Minibinder designs against a DUF1579 domain-containing protein

The target is a DUF1579 domain-containing protein from Sphingomonadales.

Target sequence: MPTSLLLAFALHAVTAQAATPPTLPASPPPGCQSEAHGQFDFWVGEWEVFPNGRDTKVADSRIERKHGGCAVLENWMPLRGAGGTSLNHVDPASGMWHQKWVGSAPGAVEFSGGLAEGSMVLTGNWPTPVAPHQLIRMTYTPNNDGSVRQHGESSTDHGLSWQTSFDLLYRPKATPE

Starting binder sequence: MTTAEAILAIIEMAKNGADYKALAEKMKEVLENGDITYDQAFFLIIKAALYMSDEQFDKFVKEMQKFFDENE

Co-folded model of the target and the binder:
């Protein structure tokens, strides 16, 4: 039996914890509020997505910080029928970030990495029919204007050399009404 | 076509400057034949952006969006 009390529980973090007496000590911070957990916050938001350097939109994307900061959840909404999702999380002891991507076809892709010089760098094995030994490296870079670049690179020589495979710019959406 | 052949054909067409109409028709063909998935088609659209002029890419994207809207 699902417990509706758990759903009402989320109300306290947003609306006031109004149920507690004034003399109680402040609640401890949520468990996923470390500095490491904030390293991907620059990607959180509502986005219009363009190939870098172009004005033709190719997707919408919604990136949410969830579950007390333990997860960064991506909803990728490109052309109709081709969407996907990713779950992103960090092990704060190692600083290692992990992403699991599930698109609109069977299977999943796993990436790992972390923050490097202000960018999030995630690498994973993504074999394709034309590149059965392909690594993909994704570098997410926040720009001063609030946009985020996602530069995807491919290696077929086990990381010795890299070529651009895709290059995207996330531009902040206007605030939804 | 095999999936690998279809993917390489699209990439080669984009690299060689194929007109957006020809590229879109090829993409639709390989999708309708089941040679590629919609995820693969979207990735190929993004990859084509590396090679196409701004005008051709805008028209290509509009053509493919129309196709996807018509096909659920």
């Amino acid at each position: 039996m699902p417990t509706s009390l758990l759903l009402a529980f989320a109300l306290h973090a947003v609306t006031a914890q109004a149920a507690t007496p004034p003399t109680l000590p402040a609640s401890p911070p949520p468990g996923c509020q470390s500095e490491a957990h904030g390293q991907f916050d620059f990607w959180v938001g509502e986005w219009e997505v363009f190939p870098n350097g172009r004005d033709t939109k190719v997707a919408d994307s919604r990136i949410e910080r969830k579950h007390g900061g333990c997860a960064v959840l991506e909803n990728w909404m490109p052309l109709r029928g081709a969407g996907g999702t990713s779950l992103n999380h960090v092990d704060p002891a190692s600083g290692m970030w992990h992403q699991k991507w599930v698109g609109s076809a069977p299977g999943a892709v796993e990436f790992s990495g972390g923050l490097a010089e202000g960018s999030m760098v995630l690498t994973g094995n993504w074999p394709t029919p034309v590149a059965p030994h392909q690594l993909i490296r994704m570098t997410y870079t926040p720009n001063n204007d609030g946009s985020v670049r996602q530069h995807g690179e491919s290696s077929t020589d086990h990381g010795l050399s890299w070529q651009t495979s895709f290059d995207l710019l996330y531009r902040p959406k206007a605030t939804p009404e | 076509m095999t999936t690998a052949e279809a993917i390489l054909a699209i990439i080669e067409m984009a690299k060689n400057g194929a007109d957006y109409k020809a590229l879109a028709e090829k993409m639709k063909e390989v999708l309708e034949n089941g040679d590629i998935t919609y995820d693969q088609a979207f990735f190929l659209i993004i990859k084509a952006a590396l090679y196409m002029s701004d005008e051709q890419f805008d028209k290509f994207v509009k053509e493919m969006q129309k196709f996807f809207d018509e096909n659920e």

All structures and effects on binding described here are computed predictions, not measurements.

The first design changes the starting binder by F57D and is expected to reduce affinity sharply. Phe57, on binder helix 4, lies against the target's Pro51, Arg54, Thr56 and Val58. With aspartate there, no reliable complex is predicted, probably because a small, charged side chain cannot cover this partly hydrophobic patch. The starting binder remains the baseline.

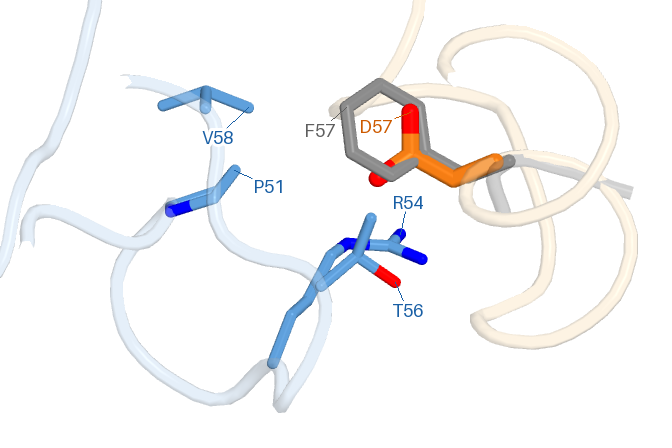
F57D is overlaid on the baseline pose, with the old side chain in gray, the new one in orange and target residues Pro51, Arg54, Thr56 and Val58 in blue. These views use one predicted model apiece and draw its polar contacts as dashes; the description keeps to bonds found in a majority of the models.

A4L+L8F+T37Y ranks far lower than the baseline. On binder helix 1, Ala4 and Leu8 rest on the target's loop residues Pro129 and Val130 respectively, while binder Thr37 only grazes target Ala105. The variant cannot be placed with confidence. Added bulk may be responsible, but the changes cannot be judged separately.

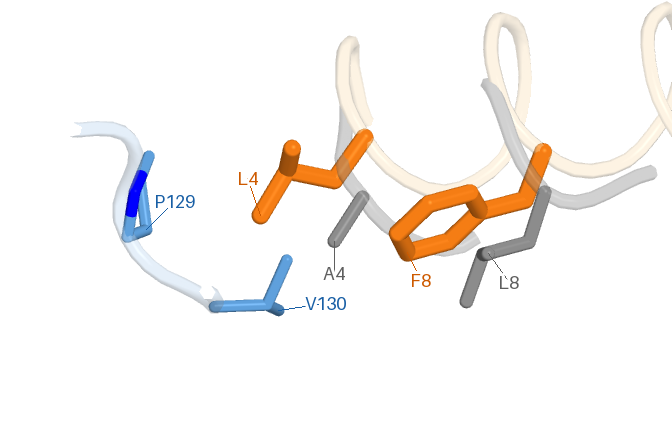
A4L and L8F are shown with target Pro129 and Val130.

A4V alone is expected to reduce affinity. Valine keeps alanine's contact with target Pro129 and also reaches Val130, but binder Ile7 loses Pro129, and binder Tyr38 and Phe42 lose target Gly81 and Ala82. The branched side chain may nudge the binder out of position.

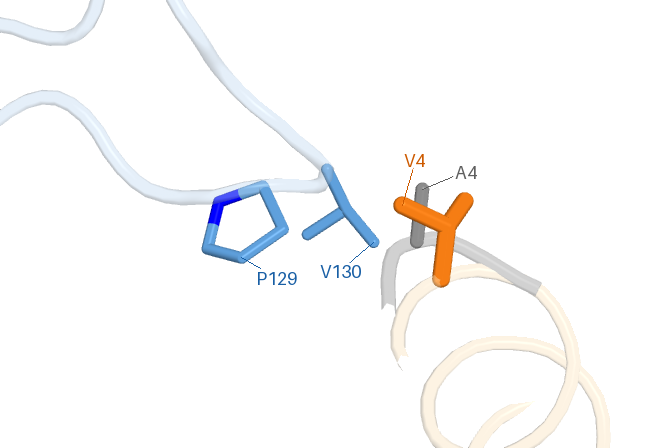
A4V is shown beside target Pro129 and Val130.

With A4D+I46M, the design ranks far lower. In the baseline, binder Ala4 meets target Pro129, and Ile46 on binder helix 3 sits against the target's strand residues Phe166 and Leu168. No dependable pose emerges for the variant. Either a charge beside proline or a more flexible chain on the hydrophobic strand could be the cause.

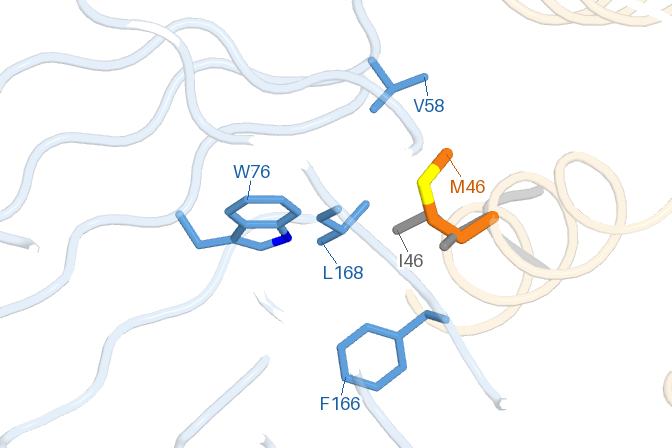
I46M is shown among target Val58, Trp76, Phe166 and Leu168.

V61S is expected to reduce affinity greatly. Binder Val61, on helix 4, packs against target Thr56, which serine hardly reaches. Elsewhere, binder Asp39 trades its packing on target Ser104 for a hydrogen bond to the Ala82 backbone, and binder Ile7 and Tyr38 lose contacts. Valine's nonpolar bulk seems to help seat the helix.

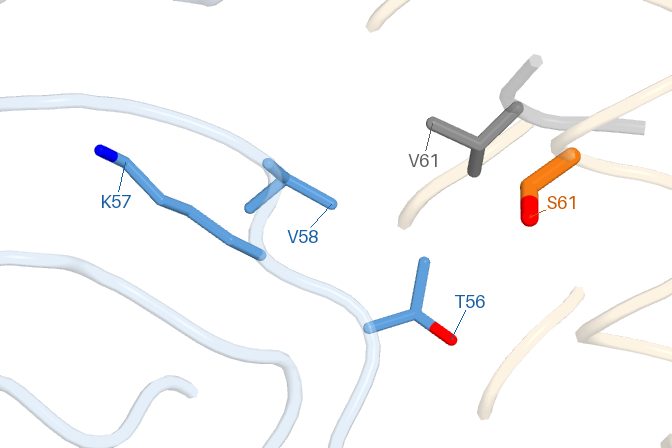
V61S is shown with target Thr56, Lys57 and Val58.

A49K+Q65E ranks far below the baseline. Binder Ala49 fits against target Pro51 and hydrogen-bonds through its backbone to Arg54, while binder Gln65 lies on target Leu79. The variant has no trustworthy binding pose. Lysine near an arginine and glutamate against a leucine are both plausible liabilities.

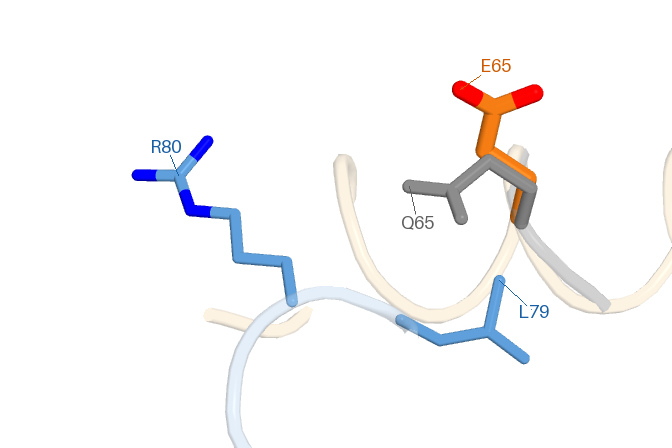
Q65E is overlaid on the baseline pose beside target Leu79 and Arg80.

A large reduction in affinity is expected from F57P+Q65N. Of phenylalanine's target partners, proline keeps only Arg54, and binder Asn65 merely brushes target Thr56, Lys57 and Leu79. Binder Phe42 also loses target Leu79 and Ala82, although some contacts form elsewhere. Proline removes the aromatic ring and may distort helix 4, but its effect is not isolated.

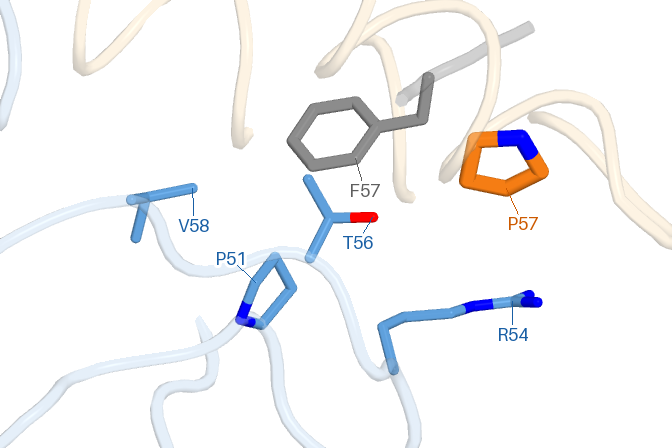
F57P is shown with target Pro51, Arg54, Thr56 and Val58.

K47R+F57Y+D69Y ranks much lower. Binder Lys47 hydrogen-bonds to the backbone of target Ser165, and arginine loses that bond. Binder Tyr57 retains target Pro51 and Arg54 but not Thr56 or Val58, which suggests that even an added hydroxyl may fit poorly. New packing of binder Tyr69 on target Arg80 does not rescue the combination.

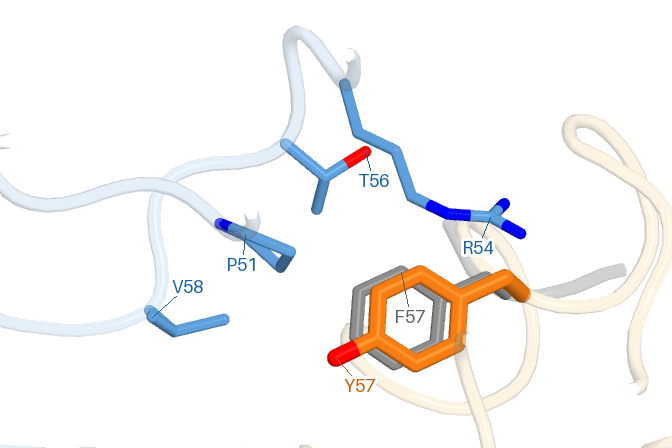
F57Y is shown against target Pro51, Arg54, Thr56 and Val58.

A49Q is expected to reduce affinity. Glutamine preserves alanine's contacts and adds packing and a hydrogen bond with target Arg54. Farther away, binder Ile7 loses target Pro129, and target Ala82 passes from binder Phe42 to Tyr38. The local contacts do not explain the decline, though a small residue may let the binder sit better.

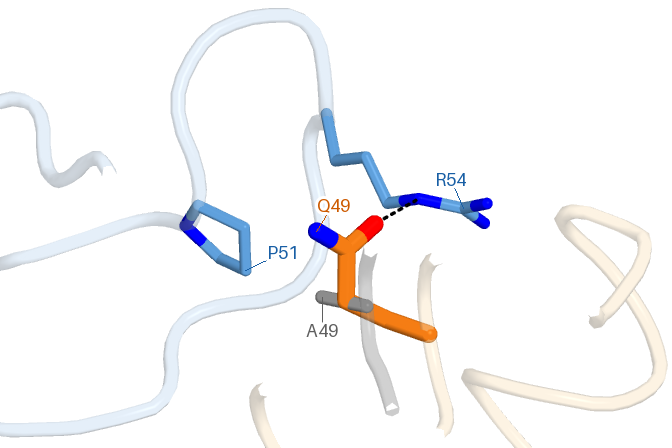
A49Q is shown next to target Pro51 and Arg54.

The design carrying I7M+F43Y+F57M ranks far lower. Binder Met7 keeps target Pro129 but loses Val130, and binder Tyr43 leaves target Phe166 for a glancing contact with Ser165. Binder Met57 only skims the patch that phenylalanine covers. Packing thins at every changed site, so no single change can be blamed.

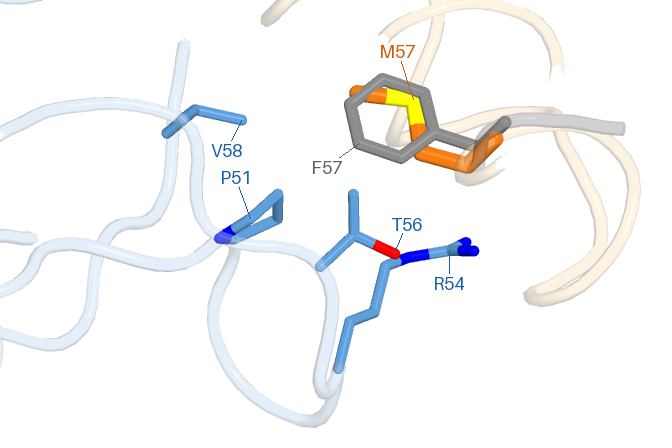
F57M is shown with target Pro51, Arg54, Thr56 and Val58.

F43M leaves predicted affinity essentially unchanged. Methionine lies on target Phe166 as phenylalanine does, although binder Phe42 loses target Ala82. A hydrophobic side chain without a ring appears sufficient here. The change is not kept, and the starting binder is still the baseline.

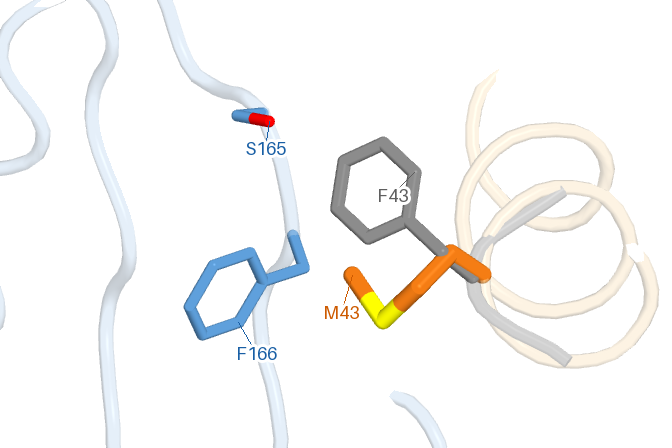
F43M is shown beside target Ser165 and Phe166.

D39E+E72P is expected to enhance affinity. On binder helix 3, Glu39 keeps aspartate's packing on target Ser104 and adds a hydrogen bond to its backbone, plausibly through its longer reach. The binder's terminal residue 72 only grazes target Arg80 before and after, and binder Tyr38 and Phe42 lose target Gly81 and Ala82. The new bond is a possible explanation, but neither change is tested alone. Both enter the baseline.

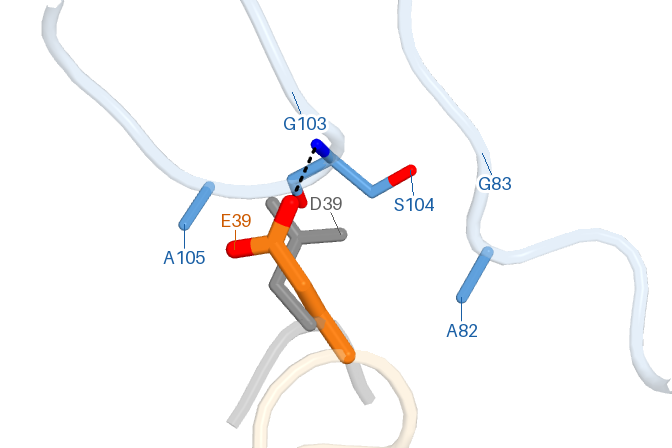
D39E is shown with target Ala82, Gly83, Gly103, Ser104 and Ala105.

Y38D+Q65L+F68W ranks higher than this new baseline. Binder Tyr38 has only faint contact with target Arg80 and Ala82, and aspartate makes no stable contact. Binder Leu65 packs against target Leu79, which glutamine only brushes in the baseline, while binder Trp68 lies on target Arg80 as phenylalanine does. Binder Ile46 loses target Phe166, and binder Phe57 loses target Arg54. The hydrophobic pairing of leucines may help, though its share is unknown. All three changes are carried forward.

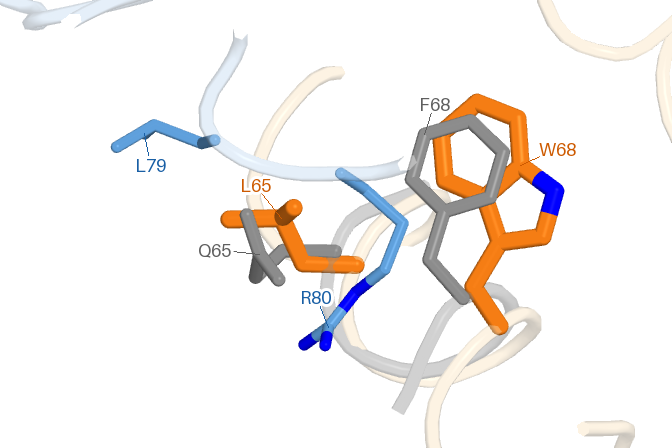
F68W and Q65L are shown with target Leu79 and Arg80.

Adding F42N is expected to enhance affinity. In the baseline, binder Phe42 rests on target Val58 and Pro78. Asparagine gives up Val58, keeps Pro78, and both packs on target Arg80 and hydrogen-bonds to its backbone. Arg80 now forms a salt bridge with binder Asp38 instead of Asp69, and binder Ile45 reaches target Leu79. The smaller, polar side chain seems to let this target loop settle against helix 3. This design becomes the baseline.

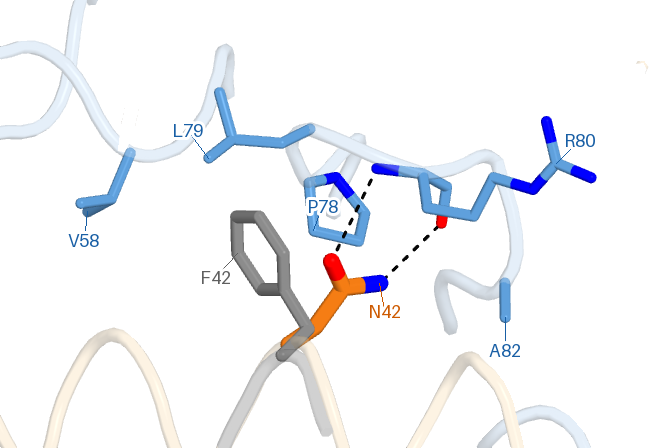
F42N is shown among target Val58, Pro78, Leu79, Arg80 and Ala82.

The reversion W68F ranks about level with the baseline. Either residue packs on target Arg80 and bonds to it through the binder backbone, so tryptophan's larger ring appears unnecessary. Binder Asn42 gains a hydrogen bond to the backbone of target Gly81 without evident benefit. The baseline keeps Trp68.

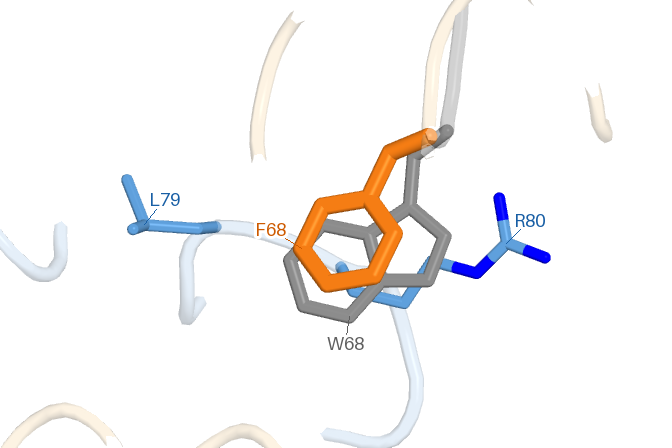
W68F is shown beside target Leu79 and Arg80.

The best design overall is Y38D+D39E+F42N+Q65L+F68W+E72P, which ranks far higher than the starting binder and has a confidently predicted interface.

Final binder sequence: MTTAEAILAIIEMAKNGADYKALAEKMKEVLENGDITDEQANFLIIKAALYMSDEQFDKFVKEMLKFWDENP

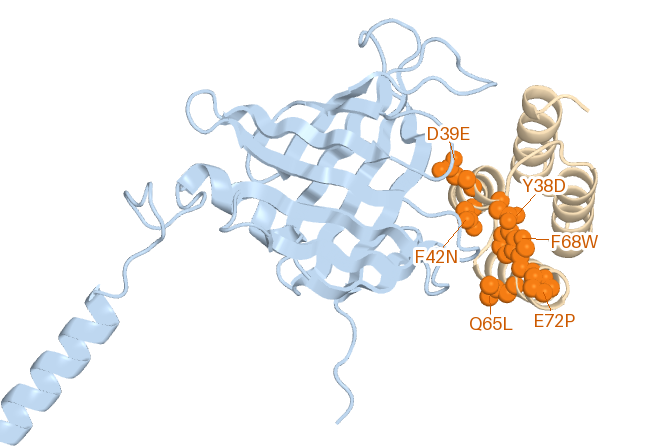
The final complex is shown with the target in pale blue, the binder in pale orange and the side chains that differ from the start as orange spheres.

For this target, the predictions favor a binder that keeps Phe57 over the target's Pro51, Thr56 and Val58, with the nonpolar binder Val61 alongside. They also favor a small alanine at binder positions 4 and 49. Binder Ile7, Leu8 and Ile46 supply hydrophobic packing and binder Lys47 bonds to target Ser165, though these are only varied in combinations. Binder position 43 accepts phenylalanine or methionine, and position 68 phenylalanine or tryptophan.

Along the target's loops, the favored binder has the small, polar Asn42 bonding to the backbone of target Arg80. Less certainly, it benefits from Asp38 pairing with that arginine, Glu39 reaching the backbone of target Ser104, and Leu65 covering target Leu79. The predictions argue against replacing binder Phe57, putting a small polar residue at position 61, or enlarging positions 4 and 49, even when the larger side chain adds local contacts.